Biochemist: A glutamate on one of the target's helices meets the tip of a binder helix and hydrogen-bonds to its backbone. The target is a Fibrobacter protein of the nucleotidyl transferase AbiEii/AbiGii toxin family, and its partner is a 75-residue minibinder.

The target is: MTLDLTTGDAIIPHEIEYMYKCVFDDKMIPIIAYPLENVFAEKLDTIVSRGFANTRTRDFYNVYTLYALKKENVNFETLRIALEATSRRRNTFETLEGYPQILESIKVDLVQNDFWRRFVTKNPFAKGITLPQVLDCAKEILDLTEISSNRSPTA

The starting binder is: GDDDDVVDVIKKLAKFFPWPIILYMKDDKFYYAVVDNGKITELESFDSVESLAEFVRDNDYDNLADEAEEKFLNQ

How do they fit together?

Structural biologist: Both the structures and the effect of each edit come from computational prediction, with nothing measured. That glutamate is target Glu42, facing binder residues 62 to 64 at the start of helix 3. The binder's first strand pairs with target Pro30, Ile32 and Tyr34, while binder Tyr61 rests against target Val39 and Lys43.

Biochemist: What happens with Leu13 to Pro, in the binder's first helix?

Structural biologist: It is predicted to be neutral. Leucine touches target Ile31, whereas proline finds no lasting partner. The binder shifts and gains contacts elsewhere, including a backbone hydrogen bond with target Leu36, which may compensate. The starting design remains the running best.

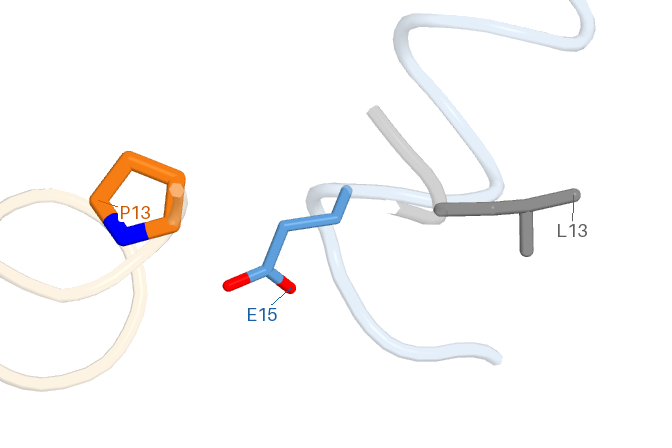
Leu13 to Pro near target Glu15, with the old binder laid onto the new pose, the old side chain gray, the new orange and target residues blue. The close-ups each come from a single predicted structure, whose polar contacts are dashed; a bond that most other predictions lack is treated as absent in the text.

Biochemist: And Ile22 to Ala together with Lys71 to Phe?

Structural biologist: Predicted binding is stronger, and this mutant becomes the running best. Strand position 22 only grazes target Ile32 either way. In helix 3, lysine touches just that isoleucine, but phenylalanine also reaches target Glu17, Met19, Pro30 and Ile31. A ring plausibly suits this largely hydrophobic patch, though neither edit is tested alone.

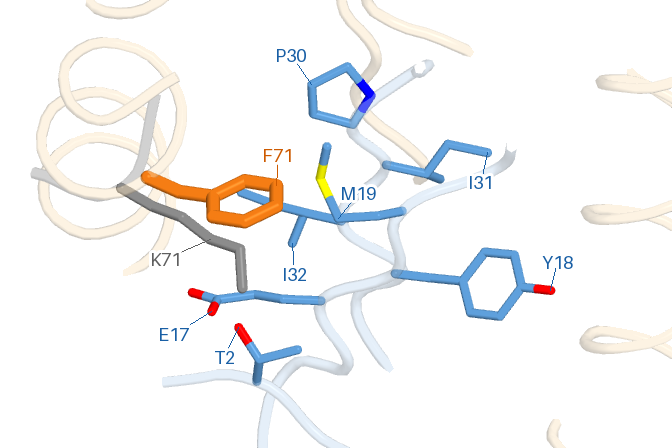
Lys71 to Phe beside target Met19, Pro30, Ile31 and Ile32, with the old binder laid onto the new pose.

Biochemist: From there, what about Met25 to Arg, Asp58 to Glu and Phe71 to Lys?

Structural biologist: Predicted affinity is lower. Arginine loses methionine's backbone bond with target Pro30, glutamate keeps the bond to target Arg56 but not Arg58, and lysine retreats to target Ile32. Any of these losses could contribute.

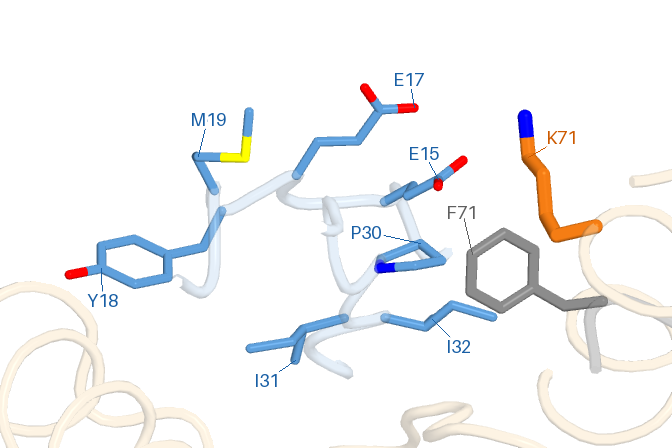
Phe71 to Lys beside target Glu17, Met19, Pro30 and Ile32.

Biochemist: Suppose Asp58 to Glu comes with Ala68 to Met and Phe71 to Val.

Structural biologist: That is computed to be unfavorable. Valine is hydrophobic but short, keeping only target Glu17 and Ile32 from the ring's patch. Position 68 still just brushes the target, and the bond to target Arg58 disappears again, so valine cannot take all the blame.

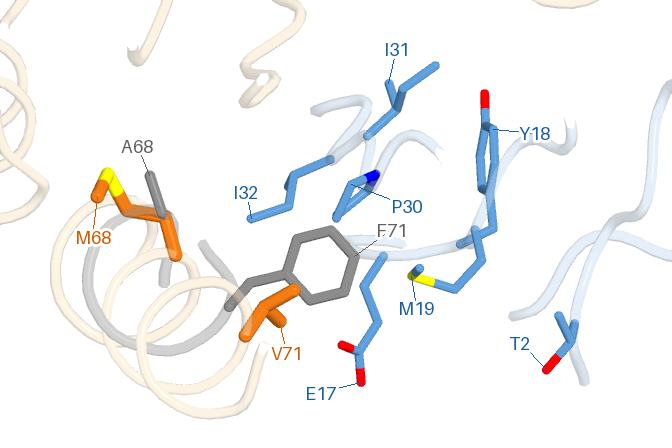
Phe71 to Val and Ala68 to Met near target Glu17, Met19 and Ile32.

Biochemist: What does Tyr61 to Val do alone?

Structural biologist: It is predicted to be strongly deleterious. From the loop before helix 3, tyrosine lies against target Val39, Glu42 and Lys43, while valine touches target Tyr34 instead. Binder Asp58 and Asp60 also lose hydrogen bonds, suggesting that the large ring helps seat this whole stretch.

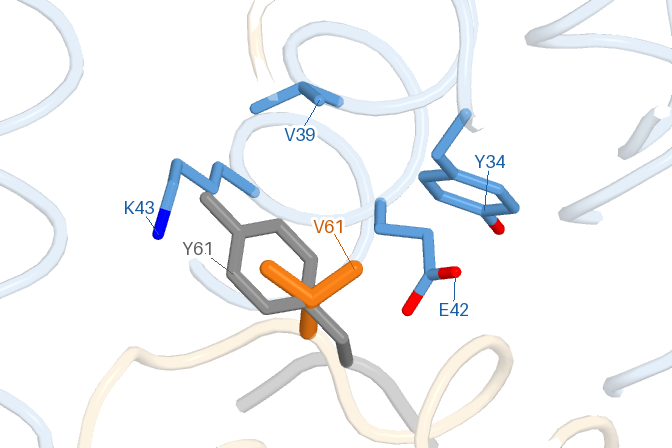
Tyr61 to Val among target Tyr34, Val39, Glu42 and Lys43.

Biochemist: How about Met25 to Leu, Leu64 to Tyr and Phe72 to Tyr?

Structural biologist: Predicted binding is far weaker. In the running best, these positions cover target Pro30, Ile32 and Tyr34. The mutant cannot be placed reliably, so there are no new contacts to interpret. Added bulk or hydroxyl groups might suit that surface poorly, but this is conjecture.

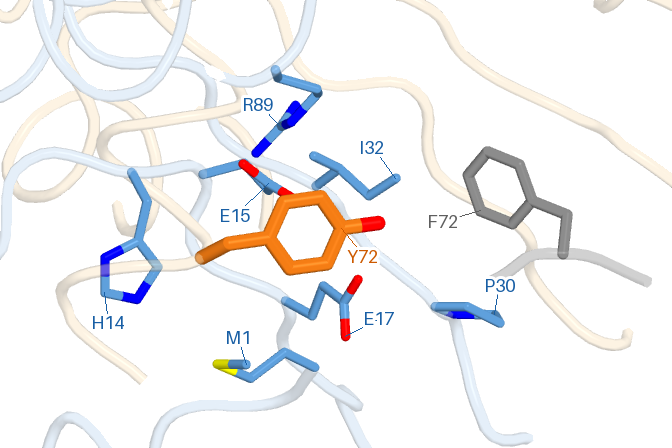
Phe72 to Tyr, laid onto the earlier design's pose, near target Pro30 and Ile32.

Biochemist: And Asp5 to Glu, Asp58 to Asn and Asn63 to Arg?

Structural biologist: Predicted affinity is much lower. The glutamate adds contacts with target Cys22 and Val23, and the arginine forms a salt bridge with target Glu15. However, position 58 lets go of target Arg56 and Arg58, and binder Leu64 loses its bond to target Glu42. The new polar contacts apparently do not cover those losses.

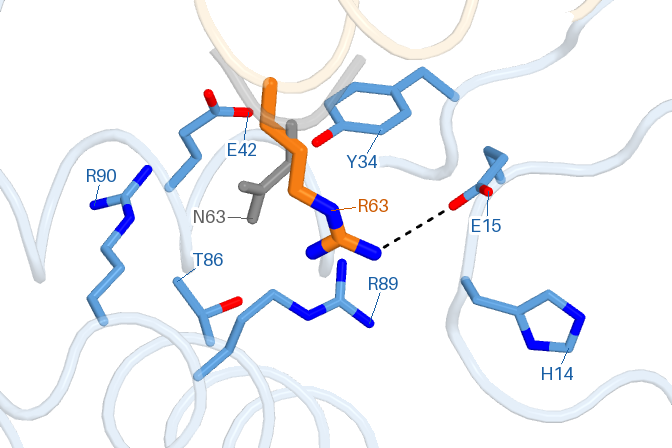
Asn63 to Arg near target Glu15, Glu42 and Arg89.

Biochemist: What of Met25 to Glu, Asp58 to Glu and Ala68 to Gly?

Structural biologist: The combination is computed to be highly unfavorable. Position 25 keeps its backbone bond with target Pro30 but no longer packs against it, and position 58 disengages. Glycine may also loosen helix 3, since it makes a backbone more flexible.

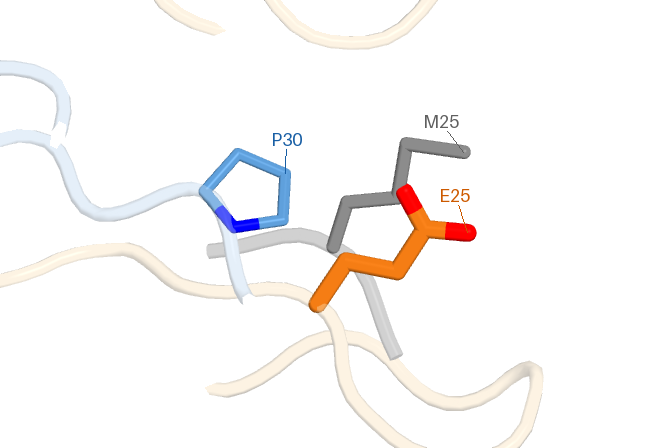
Met25 to Glu beside target Pro30.

Biochemist: Take Pro20 to Val, Leu23 to Tyr and Asp36 to Pro. How does that mutant fare?

Structural biologist: Its predicted binding is much weaker. Loop position 20 trades target Leu36 and Val39 for Tyr34, and proline in the second strand removes the salt bridge with target Lys70. The tyrosine preserves strand pairing and adds packing on target Ile32, evidently without rescuing the set.

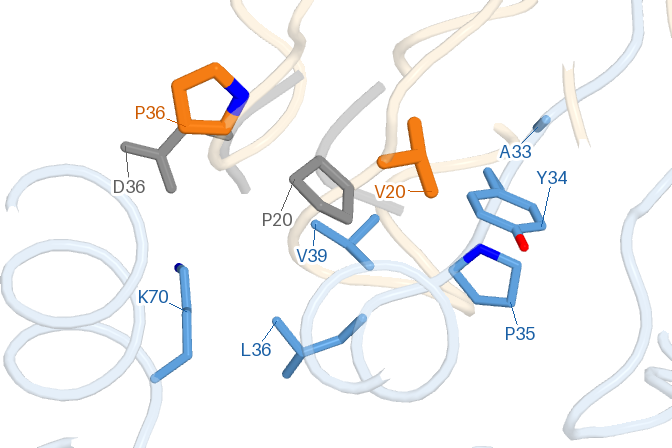
Pro20 to Val and Asp36 to Pro with target Tyr34, Leu36, Val39 and Lys70.

Biochemist: And Met25 to Trp with Phe72 to Leu?

Structural biologist: The pair is predicted to be markedly deleterious. Tryptophan touches target Pro30 and Ile32 but gives up methionine's backbone bond, while leucine loses phenylalanine's hold on those same residues. Packing from the strand seems a poor replacement for what is lost.

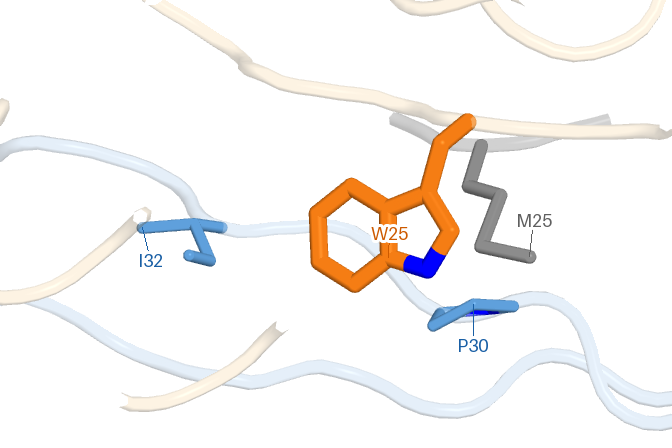
Met25 to Trp beside target Pro30 and Ile32.

Biochemist: What about Pro18 to Ala with Leu23 to Glu?

Structural biologist: Predicted affinity is far lower. The original residues make backbone bonds with target Leu36 and Ile32, respectively, and the mutant has no trustworthy bound arrangement. A floppier loop or a charge beside a hydrophobic strand could be responsible.

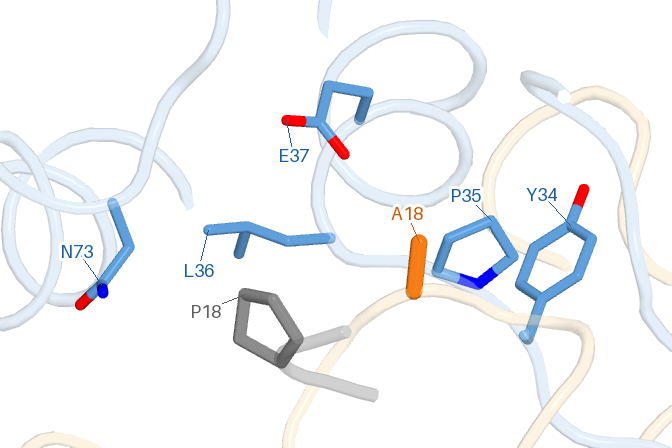
Pro18 to Ala, laid onto the earlier design's pose, near target Pro35, Leu36 and Asn73.

Biochemist: How does Ala22 to Pro turn out?

Structural biologist: It is computed to be very unfavorable. Like alanine and isoleucine, proline hardly meets the target here. But it lacks an amide hydrogen and restricts the backbone, so it probably distorts the pairing strand. Nearby, binder Phe17, Pro18 and Trp19 all lose contacts.

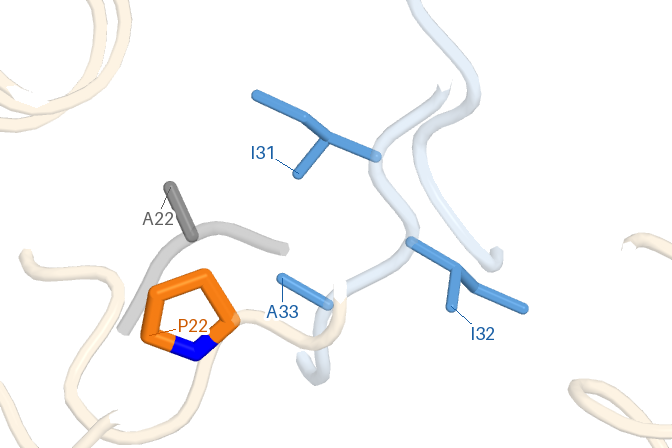
Ala22 to Pro opposite target Ile31, Ile32 and Ala33.

Biochemist: And Asn63 to Glu by itself?

Structural biologist: Predicted binding is weaker. The glutamate gains a salt bridge with target Arg89 but puts a negative charge beside target Glu42, which loses its backbone bonds from binder positions 63 and 64. Repulsion likely unseats the helix tip.

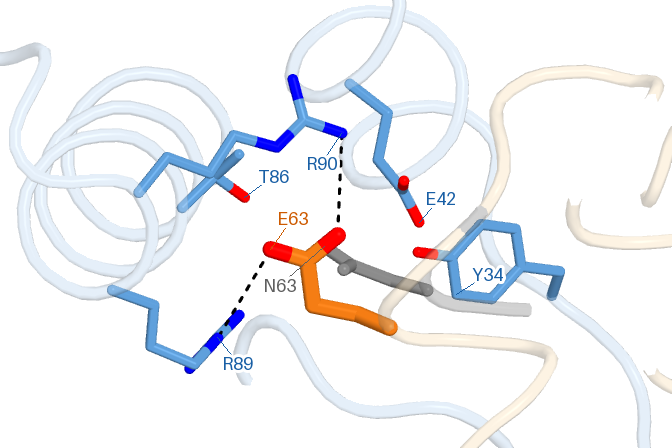
Asn63 to Glu near target Glu42, Arg89 and Arg90.

Biochemist: What follows from Asp62 to His, Ala68 to Ser and Phe71 to Tyr?

Structural biologist: Together they are predicted to be severely deleterious. All lie in helix 3, where binder Asp62 bonds to target Glu42 and binder Phe71 covers the hydrophobic patch. No dependable placement emerges, so contacts cannot identify the cause.

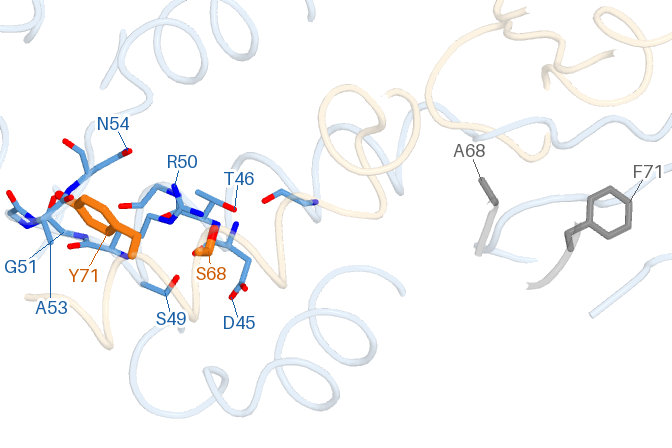
Phe71 to Tyr and Ala68 to Ser, laid onto the earlier design's pose, with target Glu42, Thr46 and Arg50.

Biochemist: And Asp5 to Tyr with Ala68 to Tyr?

Structural biologist: Predicted affinity is again much lower. Position 5 moves from target Tyr20 to Phe24, position 68 still skims target Ile32, and binder Lys26 leaves target Ile29. These modest changes do not explain so large a drop.

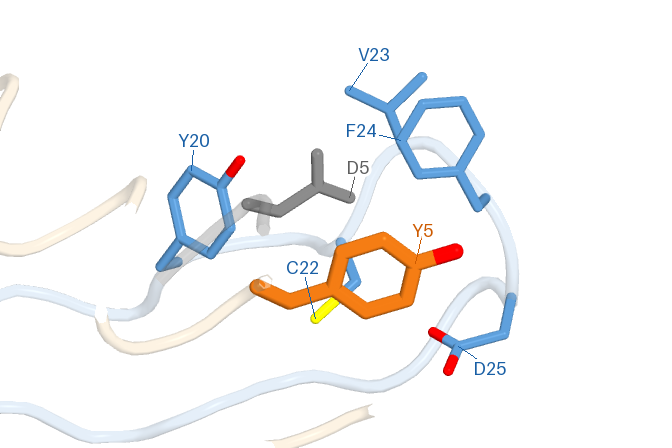
Asp5 to Tyr near target Tyr20, Cys22 and Phe24.

Biochemist: What does Trp19 to Phe do?

Structural biologist: It is predicted to be strongly beneficial, and joins Ala22 and Phe71 in the running best. In this binder loop, tryptophan touches target Ile16, Ala33, Tyr34 and Pro35, whereas phenylalanine keeps only Ala33 and Tyr34. Yet binder Phe17 now reaches target Ala33 and Pro35, and binder Ile10 meets target Ile31. The smaller ring may let its neighbours settle closer.

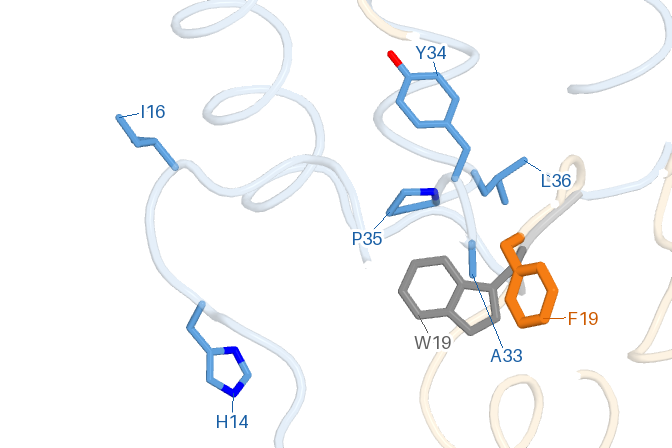
Trp19 to Phe among target Ile16, Ala33, Tyr34 and Pro35.

Biochemist: On that background, what about Asp8 to Glu, Asp60 to Gly and Asn63 to Val?

Structural biologist: The mutant is computed to be favorable and becomes the running best. Position 8, previously unengaged, reaches target Phe24. Glycine gives up salt bridges with target Arg50 and Arg56 but removes a like charge near target Asp59. Valine keeps the backbone bond to target Glu42 and adds packing against target Arg89 and Arg90. The credit cannot be divided among the edits.

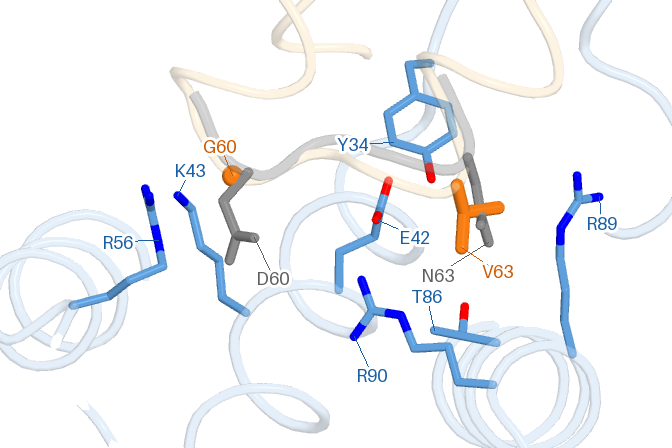
Asn63 to Val and Asp60 to Gly near target Glu42, Arg56, Arg89 and Arg90.

Biochemist: And Ala68 to Lys with Gln75 to Met?

Structural biologist: Predicted binding is far weaker. The alanine sits at the edge of target Ile32 and the terminal glutamine lies against target Pro30, but the mutant's position is too uncertain to read. A long, charged side chain may fit poorly at 68, though that edit is never isolated.

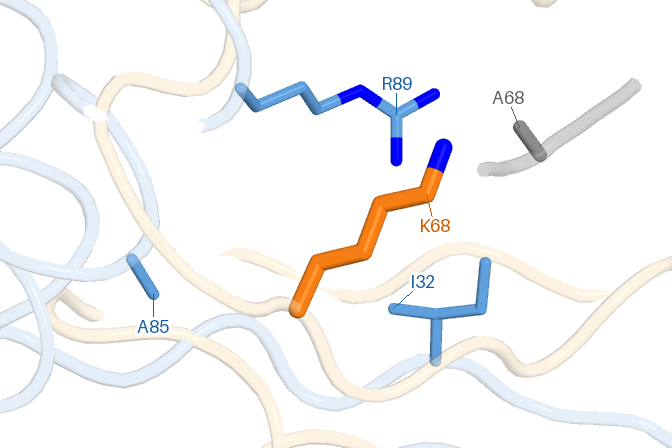
Ala68 to Lys, laid onto the earlier design's pose, near target Ile32, Ala85 and Arg89.

Biochemist: Which design comes out best overall?

Structural biologist: The one carrying Asp8 to Glu, Trp19 to Phe, Ile22 to Ala, Asp60 to Gly, Asn63 to Val and Lys71 to Phe. Its predicted binding is far stronger than the starting design's, and its interface is modelled with confidence.

Its sequence is: GDDDDVVEVIKKLAKFFPFPIALYMKDDKFYYAVVDNGKITELESFDSVESLAEFVRDNGYDVLADEAEEFFLNQ

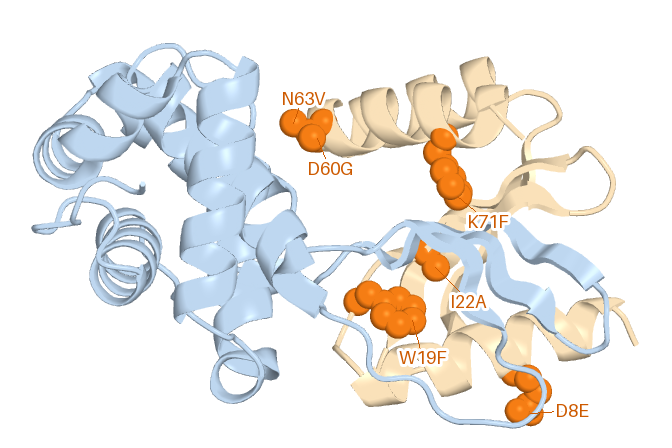
The whole final complex, with the target pale blue, the binder pale orange and side chains that differ from the start as orange spheres.

Biochemist: So what does this target want from a binder?

Structural biologist: The predictions favor a strand whose backbone at positions 21, 23 and 25 pairs with target Tyr34, Ile32 and Pro30, surrounded by hydrophobic side chains of suitable size. Single edits support phenylalanine over tryptophan at binder position 19 and tyrosine over valine at 61. Combined edits point, less firmly, to phenylalanines at 71 and 72, methionine at 25, prolines at 18 and 20, and alanine at 68. Binder Val9, Ile10 and Leu13 complete the cover over target Ile31.

They also favor keeping the backbone of binder residues 62 to 64 bonded to target Glu42, with a compact, uncharged residue such as valine or asparagine at 63. They disfavor negative charge there and proline within the pairing strand. Mutants that gain a salt bridge while losing these backbone bonds are predicted to bind more weakly.